# Designing a nanobody against an anti-sigma factor antagonist

An exposed strand edge poses a mixed chemical problem: its backbone offers hydrogen bonds, while its side chains can alternate between greasy and charged. This site, on an anti-sigma factor antagonist from an Acidobacteriota bacterium, combined such a strand with a helix bearing both acidic and basic residues.

Target sequence: MSLSIEIRQIEVVVVLELAGRLSVLEPEVKQIARRLIERGARFFIINLANVSYLDNFGLGQLCWIYTVVRNRGGDMKLLKPTPRIKQLLNITKLDTVFESCDREADAIASMPVVRTSVSV

Starting nanobody: QVQLQESGGGLVMTGGSLRLSCAVSGRTFSIQLIAWFRQAPGKEREFVSGMRWDGGVRYSADSVKDRFTISRDKTKNTVYLQMNSLKPEDTAVYYCAADLDDEIDLFNPNGGFDYWGQGTQVTVSS

Here is the predicted structure of the unmutated complex.
């Protein structure tokens, strides 16, 4: 197994903690997210701190999750992308699509559901 | 058709460690998901940690993050819960549970498991 996945829930936010290779050989992240979304998940944090390898298939899985949850009024954020992953996001222009955070607390606080009230 | 037997509970001091075991027998080839739950006196049973039977995917309640680790001995049909840095609020009866579906419903985990053990008491004292 070249990818390990740990899943936590914090209120309405699902945190996927990935370790290893997010690649063509590891389709599990999309499948897990699909099942969670079917059961009501709408807000995802994808922790990339321990992702050692990410290819275009892995990016495609992240794009799928983002698109699906945004279409359903949710959101997806990246947490602790490595310098290598930040470079890949920049080259692919996905850094203009995905929001990245360095701290889990910041990613949670920035979710739309947490910020439901706005000064008039 | 699937039987679960927990062991390893007991009395431990705050900050201590315990390792719970769950022996799994019967039609084990049909199991896809295994998890630990706990129930404190006067509270609802709550999800603690789970994993897919074939490994690679784990689930954790936020309250036990970085303290509890679920694992499986692939040469035995035995699942473990390593509990570290124990706190008095971890005092509960701990249950092993198994399911034929490979995905836990994190928003309603109690309703998603077909097979349950009898439980083992863990008491964390000051």
């Amino acid at each position: 197994m070249s990818l390990s996945i740990e899943i936590r829930q914090i209120e309405v936010v699902v945190v996927l903690e990935l370790a290893g290779r997010l690649s063509v050989l590891e389709p599990e992240v999309k499948q897990i997210a699909r099942r969670l979304i079917e059961r009501g998940a709408r807000f995802f944090i994808i922790n990339l701190a321990n992702v050692s390898y990410l290819d275009n298939f892995g990016l495609g899985q992240l794009c799928w999750i983002y698109t699906v949850v945004r279409n359903r009024g949710g959101d997806m954020k990246l947490l602790k992308p490595t310098p290598r992953i930040k470079q890949l996001l920049n080259i692919t222009k996905l850094d203009t699509v995905f929001e990245s955070c360095d701290r889990e607390a910041d990613a949670i606080a920035s979710m739309p559901v947490v910020r439901t009230s706005v000064s008039v | 058709q699937v039987q679960l037997q927990e062991s390893g509970g007991g009395l431990v001091m705050t900050g201590g460690s315990l390792r719970l075991s769950c022996a799994v027998s019967g039609r084990t080839f049909s199991i896809q998901l295994i998890a630990w739950f706990r129930q404190a006196p006067g509270k609802e049973r709550e999800f603690v940690s789970g994993m897919r039977w074939d490994g690679g995917v784990r689930y954790s309640a936020d309250s036990v993050k970085d303290r509890f680790t679920i694992s499986r001995d692939k040469t035995k049909n035995t699942v473990y819960l390593q509990m570290n840095s124990l706190k008095p609020e971890d005092t509960a009866v701990y249950y092993c549970a198994a399911d034929l579906d490979d995905e836990i419903d994190l928003f309603n985990p109690n309703g998603g498991f077909d097979y349950w053990g009898q439980g083992t008491q863990v008491t964390v004292s000051s």

All structures and binding effects here were computed rather than measured, and could be mistaken. Numbering is sequential along each chain, not an antibody scheme.

Initially, the nanobody's CDR2 and adjoining framework paired with the target's backbone at Ile5 and Ile7, while CDR3 lay against target Arg35, Arg39 and their neighbors. Every mutation below was in the nanobody and was made on the reference, meaning the best design so far.

## 1. Val57Ala, Ile104Asp and Asp105Ser

Val57 in CDR2 rested against target Ile5, Ile7 and Ile32. In CDR3, Ile104 made a backbone hydrogen bond to target Arg39, which Asp105 also touched.

These mutations seemed to diminish predicted affinity sharply, and no reliable pose emerged. Alanine may have underfilled the hydrophobic patch, though the other changes could have contributed.

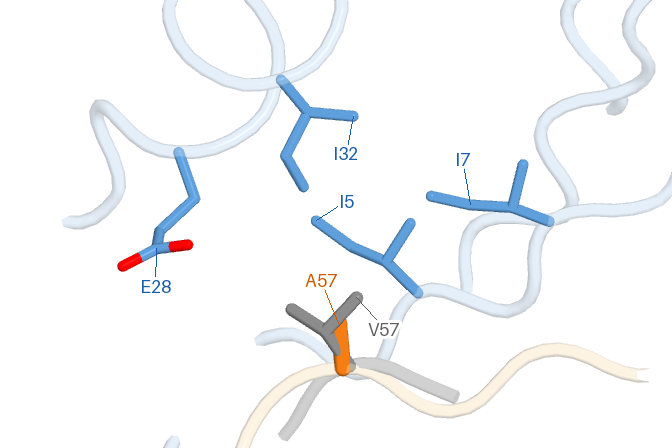
Val57Ala overlaid on the earlier pose near target Ile5, Ile7 and Ile32, with the old side chain gray, the new one orange and target residues blue. These views use one predicted model apiece and draw its polar contacts as dashes; some don't hold up in repeat predictions, and the text doesn't count them.

## 2. Val57Phe and Tyr59Ile

Val57 occupied the target's isoleucine patch, and Tyr59, also in CDR2, leaned on target Ile7.

Here was the deal with this variant: it was predicted to bind far worse. Its placement was uncertain. Both replacements were hydrophobic, so shape may have been the trouble, with either a bulky ring at 57 or a missing one at 59.

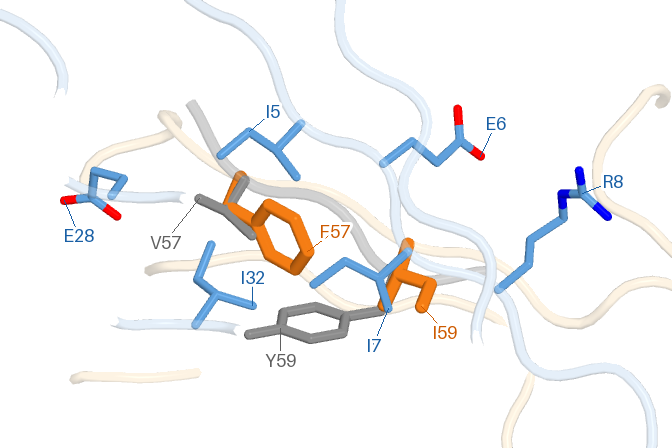
Val57Phe and Tyr59Ile overlaid on the earlier pose near target Ile5, Ile7 and Ile32.

## 3. Arg52Lys, Gly56Thr and Phe107Leu

In CDR2, Arg52 formed a salt bridge with target Glu28, and Gly56 paired with the backbone of target Ile5. Phe107 in CDR3 covered target Gln9 and Ala41.

Incorporating these mutations greatly reduced predicted affinity and left no dependable complex. Lysine retained the charge and leucine the greasiness, so their different shapes may have mattered, but Thr56 could not be excluded.

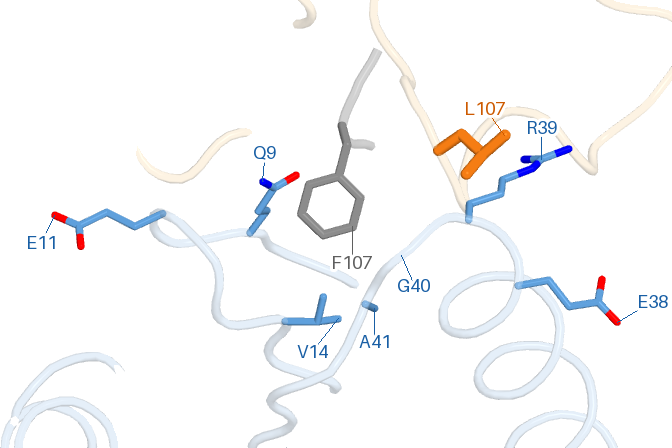
Phe107Leu overlaid on the earlier pose near target Gln9 and Ala41.

## 4. Phe29Asp, Arg52Asn and Ile104Leu

Phe29 in CDR1 had no consistent target contact. Arg52 bridged to target Glu28, and Ile104 bonded through its backbone to target Arg39.

Against the reference, predicted affinity was far lower, with no trustworthy pose. Asparagine could not form the salt bridge, and replacing Phe29 with a charge might have disturbed the nanobody's own packing.

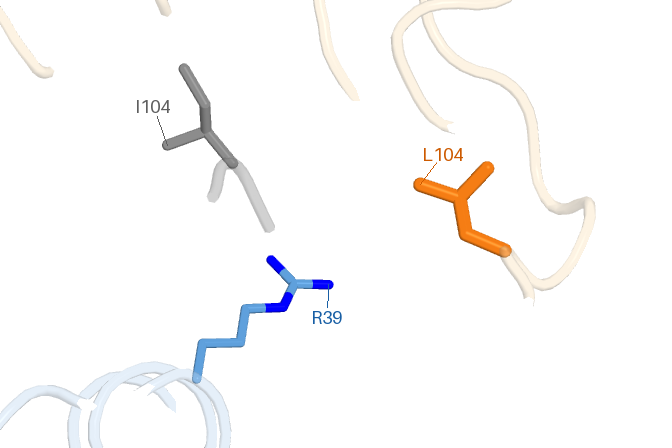
Ile104Leu overlaid on the earlier pose beside target Arg39.

## 5. Gly56Val and Glu103Asp

Gly56 paired with the backbone of target Ile5. Glu103 in CDR3 lay against target Arg35 and Arg39, making a backbone hydrogen bond to the latter.

With these mutations, the nanobody was expected to bind more strongly, and it became the reference. Val56 kept the strand pairing, while Asp103 gained a salt bridge to target Arg39. The shorter acid plausibly positioned its charge better, although valine may also have helped by stiffening the strand.

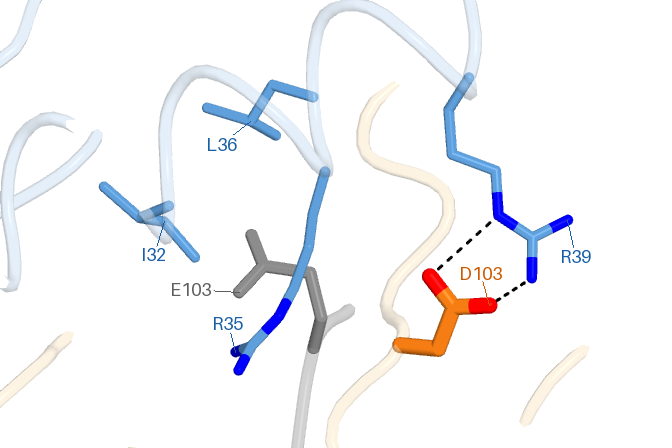
Glu103Asp beside target Arg35 and Arg39.

## 6. Arg58Glu

Arg58 in CDR2 paired with the backbone of target Ile5 and Ile7 and formed a salt bridge with target Glu6.

This variant's predicted affinity came out far behind, without a credible pose. Reversing the charge probably turned attraction to target Glu6 into repulsion, right in the middle of the strand pairing.

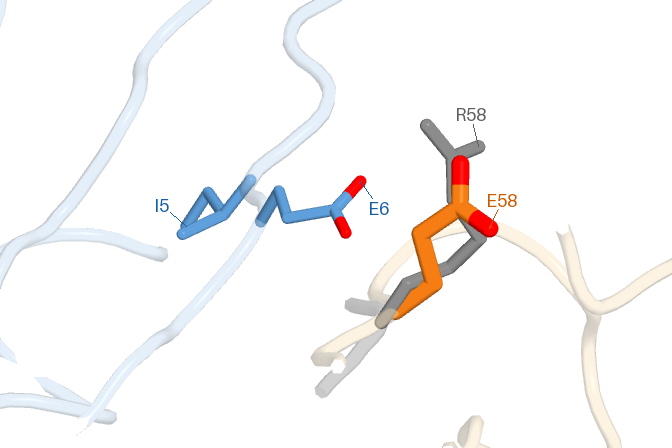
Arg58Glu overlaid on the earlier pose near target Ile5 and Glu6.

## 7. Tyr59Phe, Asp103Asn and Ile104His

Tyr59 touched target Ile7, Asp103 bridged to target Arg39, and Ile104 now only grazed that arginine.

The combination seemed to weaken modelled binding greatly. Phe59 still met target Ile7, His104 brushed target Arg35 and Arg39, and Asn103 offered Arg39 hydrogen bonds in place of the salt bridge. The nanobody's Phe107 also left target Ala41 and gained Ile7 and Arg8. Losing the charge at 103 was a plausible cause, though not an isolated one.

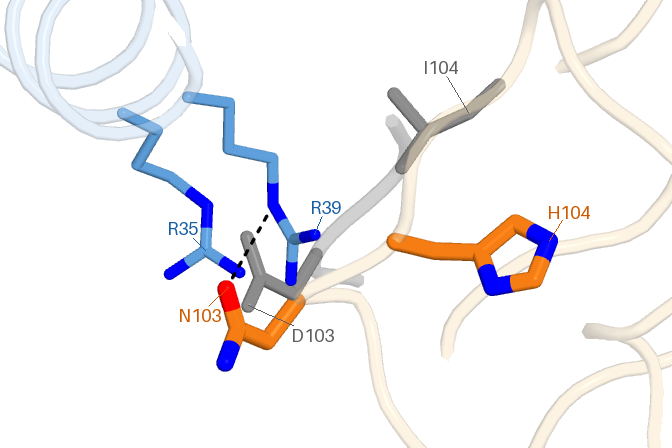
Asp103Asn and Ile104His beside target Arg35 and Arg39.

## 8. Val57Ile

In this reference, Val57 contacted target Ile5 and Ile7.

The upshot was about the same predicted binding, so the reference stayed. Ile57 additionally reached target Ile32, but the nanobody's Arg52 lost its salt bridge to target Glu28. The gain and loss may have cancelled.

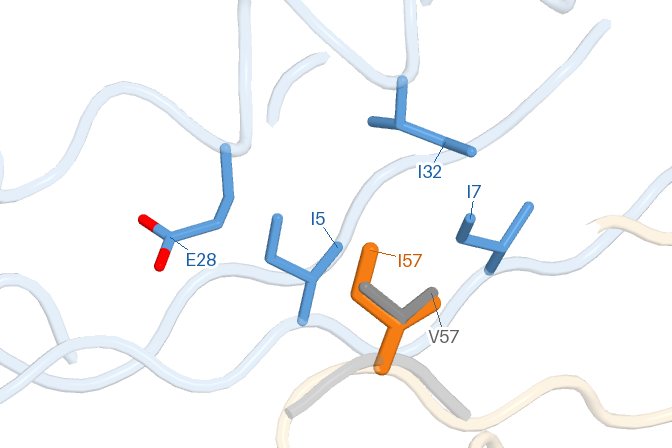
Val57Ile among target Ile5, Ile7, Glu28 and Ile32.

## 9. Val56Arg, Val57Ile and Ile104Leu

Val56 paired with the backbone of target Ile5, Val57 touched target Ile5 and Ile7, and Ile104 skimmed target Arg39.

Incorporating all three boosted predicted affinity, making this the new reference. Arg56 kept the pairing and added a hydrogen bond to the backbone of target Leu3, plus salt bridges to target Glu26 and Glu28. Ile57 sat against target Ile5 and Ile32, while Leu104 remained peripheral. The nanobody's Ser60 gained contact with target Arg8, and Arg52 again lost its bridge.

Since Val57Ile alone had been neutral, the long, positive Arg56 reaching an acidic patch was the likeliest contributor, although it was not tested separately.

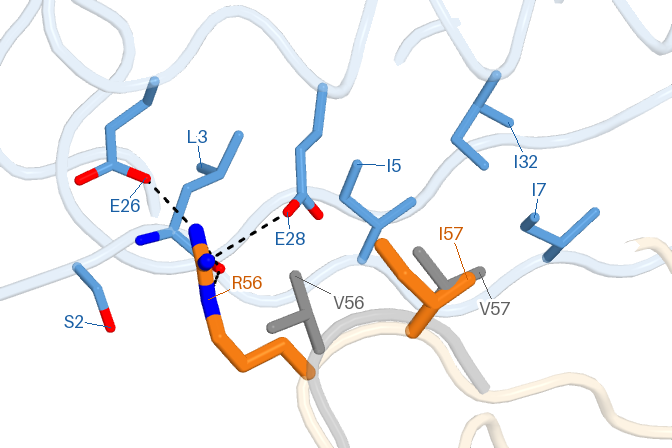
Val56Arg and Val57Ile near target Leu3, Ile5, Glu26, Glu28 and Ile32.

## 10. Arg52Glu, Asp105Ser and Phe107Arg

Arg52 now only brushed target Ile32. Asp105 bridged to target Arg39, and Phe107 covered target Gln9 and Ala41.

Predicted affinity was much lower than the reference's, and the pose was unresolved. Serine gave up a charge partner for target Arg39, Arg107 put a charge where a ring had fitted, and Glu52 may have been repelled by target Glu28. Any of these could have mattered.

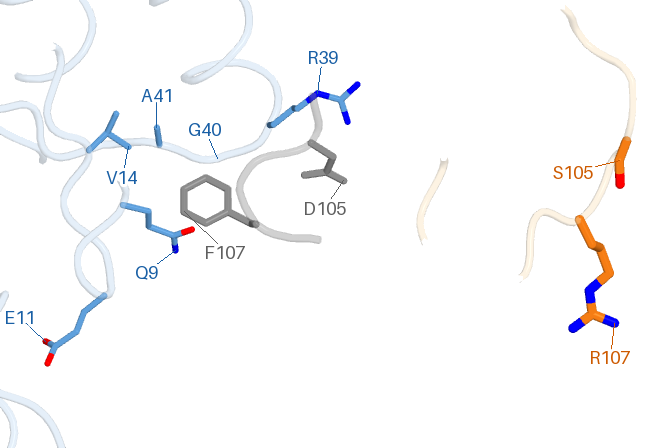
Phe107Arg and Asp105Ser overlaid on the earlier pose near target Gln9, Arg39 and Ala41.

## 11. Ile57Asn, Asp103Glu and Phe107Met

Ile57 nestled against target Ile5 and Ile32, Asp103 bridged to target Arg35 and Arg39, and Phe107 lay over target Gln9 and Ala41.

So mutated, the nanobody was expected to bind far less strongly, and it could not be placed reliably. The starting design had held a pose with Glu103, which pointed more toward the polar Asn57 or the lost ring at 107.

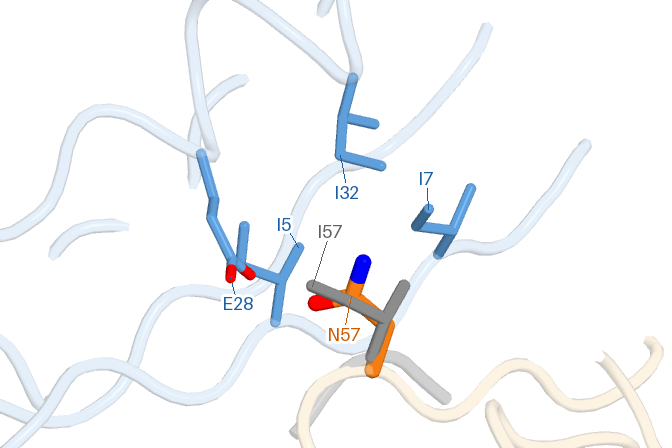
Ile57Asn overlaid on the earlier pose near target Ile5, Ile7 and Ile32.

## 12. Arg56Asn, Arg58Lys and Leu106Ala

Besides pairing with the strand, Arg56 engaged target Leu3, Glu26 and Glu28, and Arg58 bridged to target Glu6. Leu106 in CDR3 sat among target Ile7, Gln9, Val14 and Leu36.

Computed affinity came out well behind, by a large margin. Asn56 kept only its backbone pairing, Lys58 touched target Glu6 without a salt bridge, and Ala106 made no steady contact. The nanobody's Leu104 picked up target Arg35, while Phe107 lost target Ala41. The strand pairing survived, suggesting that it could not compensate for the missing side-chain interactions.

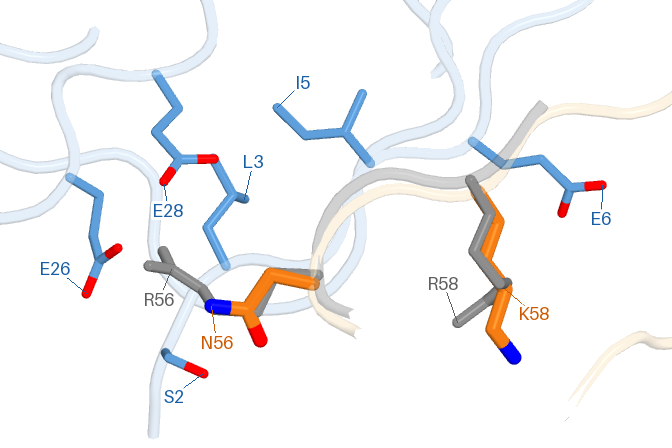
Arg56Asn and Arg58Lys near target Leu3, Ile5, Glu6, Glu26 and Glu28.

## 13. Ile57Asp and Asp102Glu

Ile57 contacted target Ile5 and Ile32, while Asp102 in CDR3 lightly touched target Arg35.

This pair seemed to cut predicted affinity drastically, leaving no convincing pose. Burying an acid among isoleucines, near target Glu28, was probably costlier than lengthening a peripheral one.

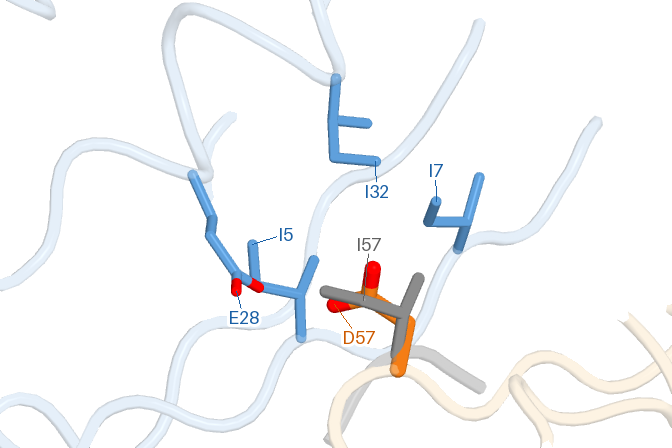
Ile57Asp overlaid on the earlier pose near target Ile5, Glu28 and Ile32.

## 14. Ile57Ser

This time Ile57, with its contacts to target Ile5 and Ile32, was changed alone.

The verdict was far worse predicted binding, with no settled pose. Small, polar serine presumably left the hydrophobic patch poorly covered. This isolated the importance of position 57 and fitted the earlier alanine, asparagine and aspartate results.

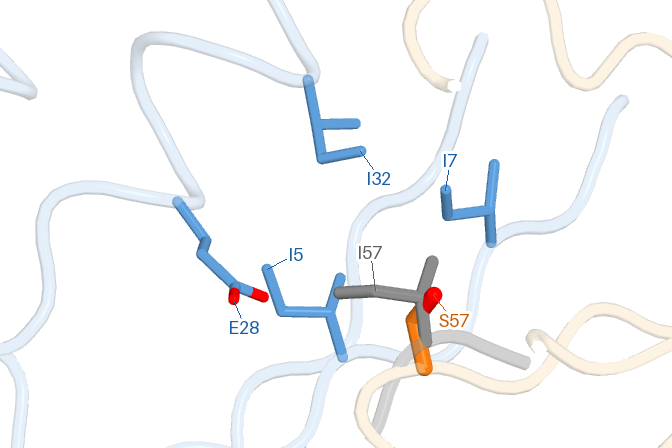
Ile57Ser overlaid on the earlier pose near target Ile5, Ile7 and Ile32.

## 15. Arg56Gly and Phe107Tyr

Arg56 reached the target's Leu3 and Ile5 backbone and its Glu26 and Glu28 side chains. Phe107 rested on target Gln9 and Ala41.

Incorporating these mutations reduced expected affinity severely, and the binding mode was uncertain. Glycine removed the salt bridges, but the starting design had managed a pose with Gly56, so tyrosine's added hydroxyl may also have been unwelcome.

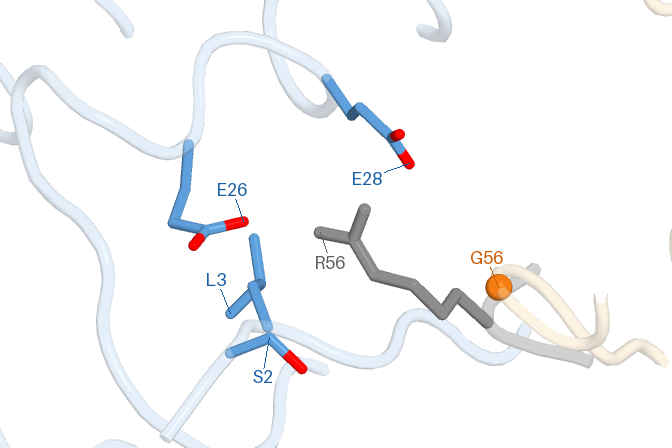
Arg56Gly overlaid on the earlier pose near target Leu3, Glu26 and Glu28.

## 16. Arg58Tyr and Asp105Asn

Arg58 and Asp105 formed salt bridges with target Glu6 and Arg39, respectively.

Relative to the reference, predicted affinity was lower. Tyr58 preserved the strand pairing, and both new residues touched their old partners, but neither salt bridge remained. The nanobody's Arg56 also lost its bridge to target Glu28, and Leu106 lost target Ile7 and Val14. Neutralizing these positions apparently loosened the wider interface.

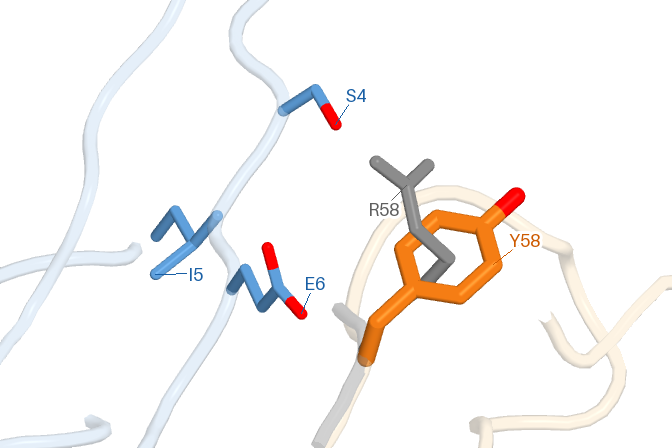
Arg58Tyr beside target Ser4, Ile5 and Glu6.

## 17. Asp99Gln

Asp99 in CDR3 had no steady contact with the target.

With this mutation, the nanobody was predicted to bind more strongly, and it became the reference. Gln99 made no steady contact either, so the contacts did not explain the gain. An effect on loop shape was one possibility.

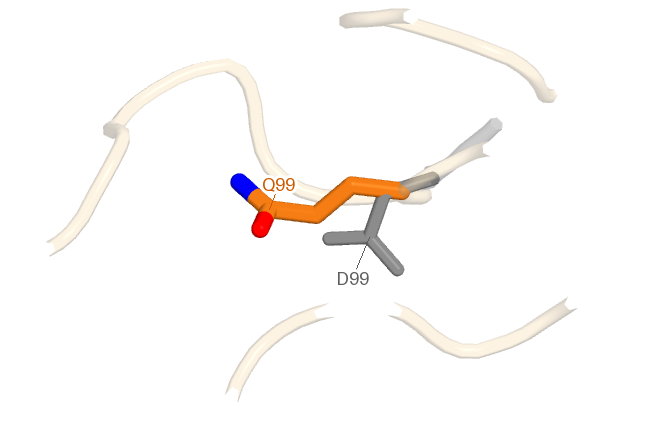
Asp99Gln, with no target residue close enough to be drawn.

## What the predictions favor at this site

The best design overall was design 17, carrying Gly56Arg, Val57Ile, Asp99Gln, Glu103Asp and Ile104Leu. It had a confidently modelled interface and was predicted to bind far better than the start.

Final nanobody: QVQLQESGGGLVMTGGSLRLSCAVSGRTFSIQLIAWFRQAPGKEREFVSGMRWDGRIRYSADSVKDRFTISRDKTKNTVYLQMNSLKPEDTAVYYCAAQLDDDLDLFNPNGGFDYWGQGTQVTVSS

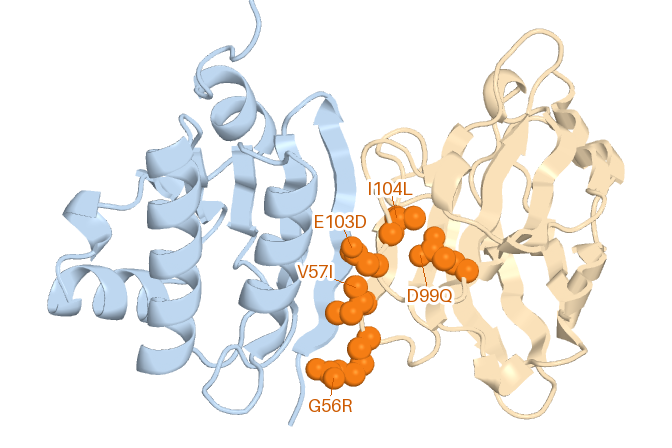
The final complex, with the target pale blue, the nanobody pale orange and side chains that differ from the start as orange spheres.

Along the target's strand, the predictions favored backbone pairing through nanobody positions 56, 58 and 60, supported by matching side chains. That meant arginine at 56 for target Glu26, valine or isoleucine at 57 for the isoleucine patch, and arginine at 58 for target Glu6. The nanobody's Tyr59 covered target Ile7, and its unvaried Asp62 bridged to target Arg8.

In CDR3, they favored aspartates at 102, 103 and 105 facing target Arg35 and Arg39, leucine at 106 against target Ile7, Val14 and Leu36, and phenylalanine at 107 over target Gln9 and Ala41. Much of this evidence came from combined mutations, so individual preferences remained tentative. Glutamine at 99 was favored without an evident contact.

The clearest things to avoid were a small polar residue at 57 and an acid at 58, each sharply unfavorable on its own in the predictions. Designs that neutralized the acids at 103 or 105, shrank Leu106 or replaced Phe107 also fell behind, though always alongside other mutations.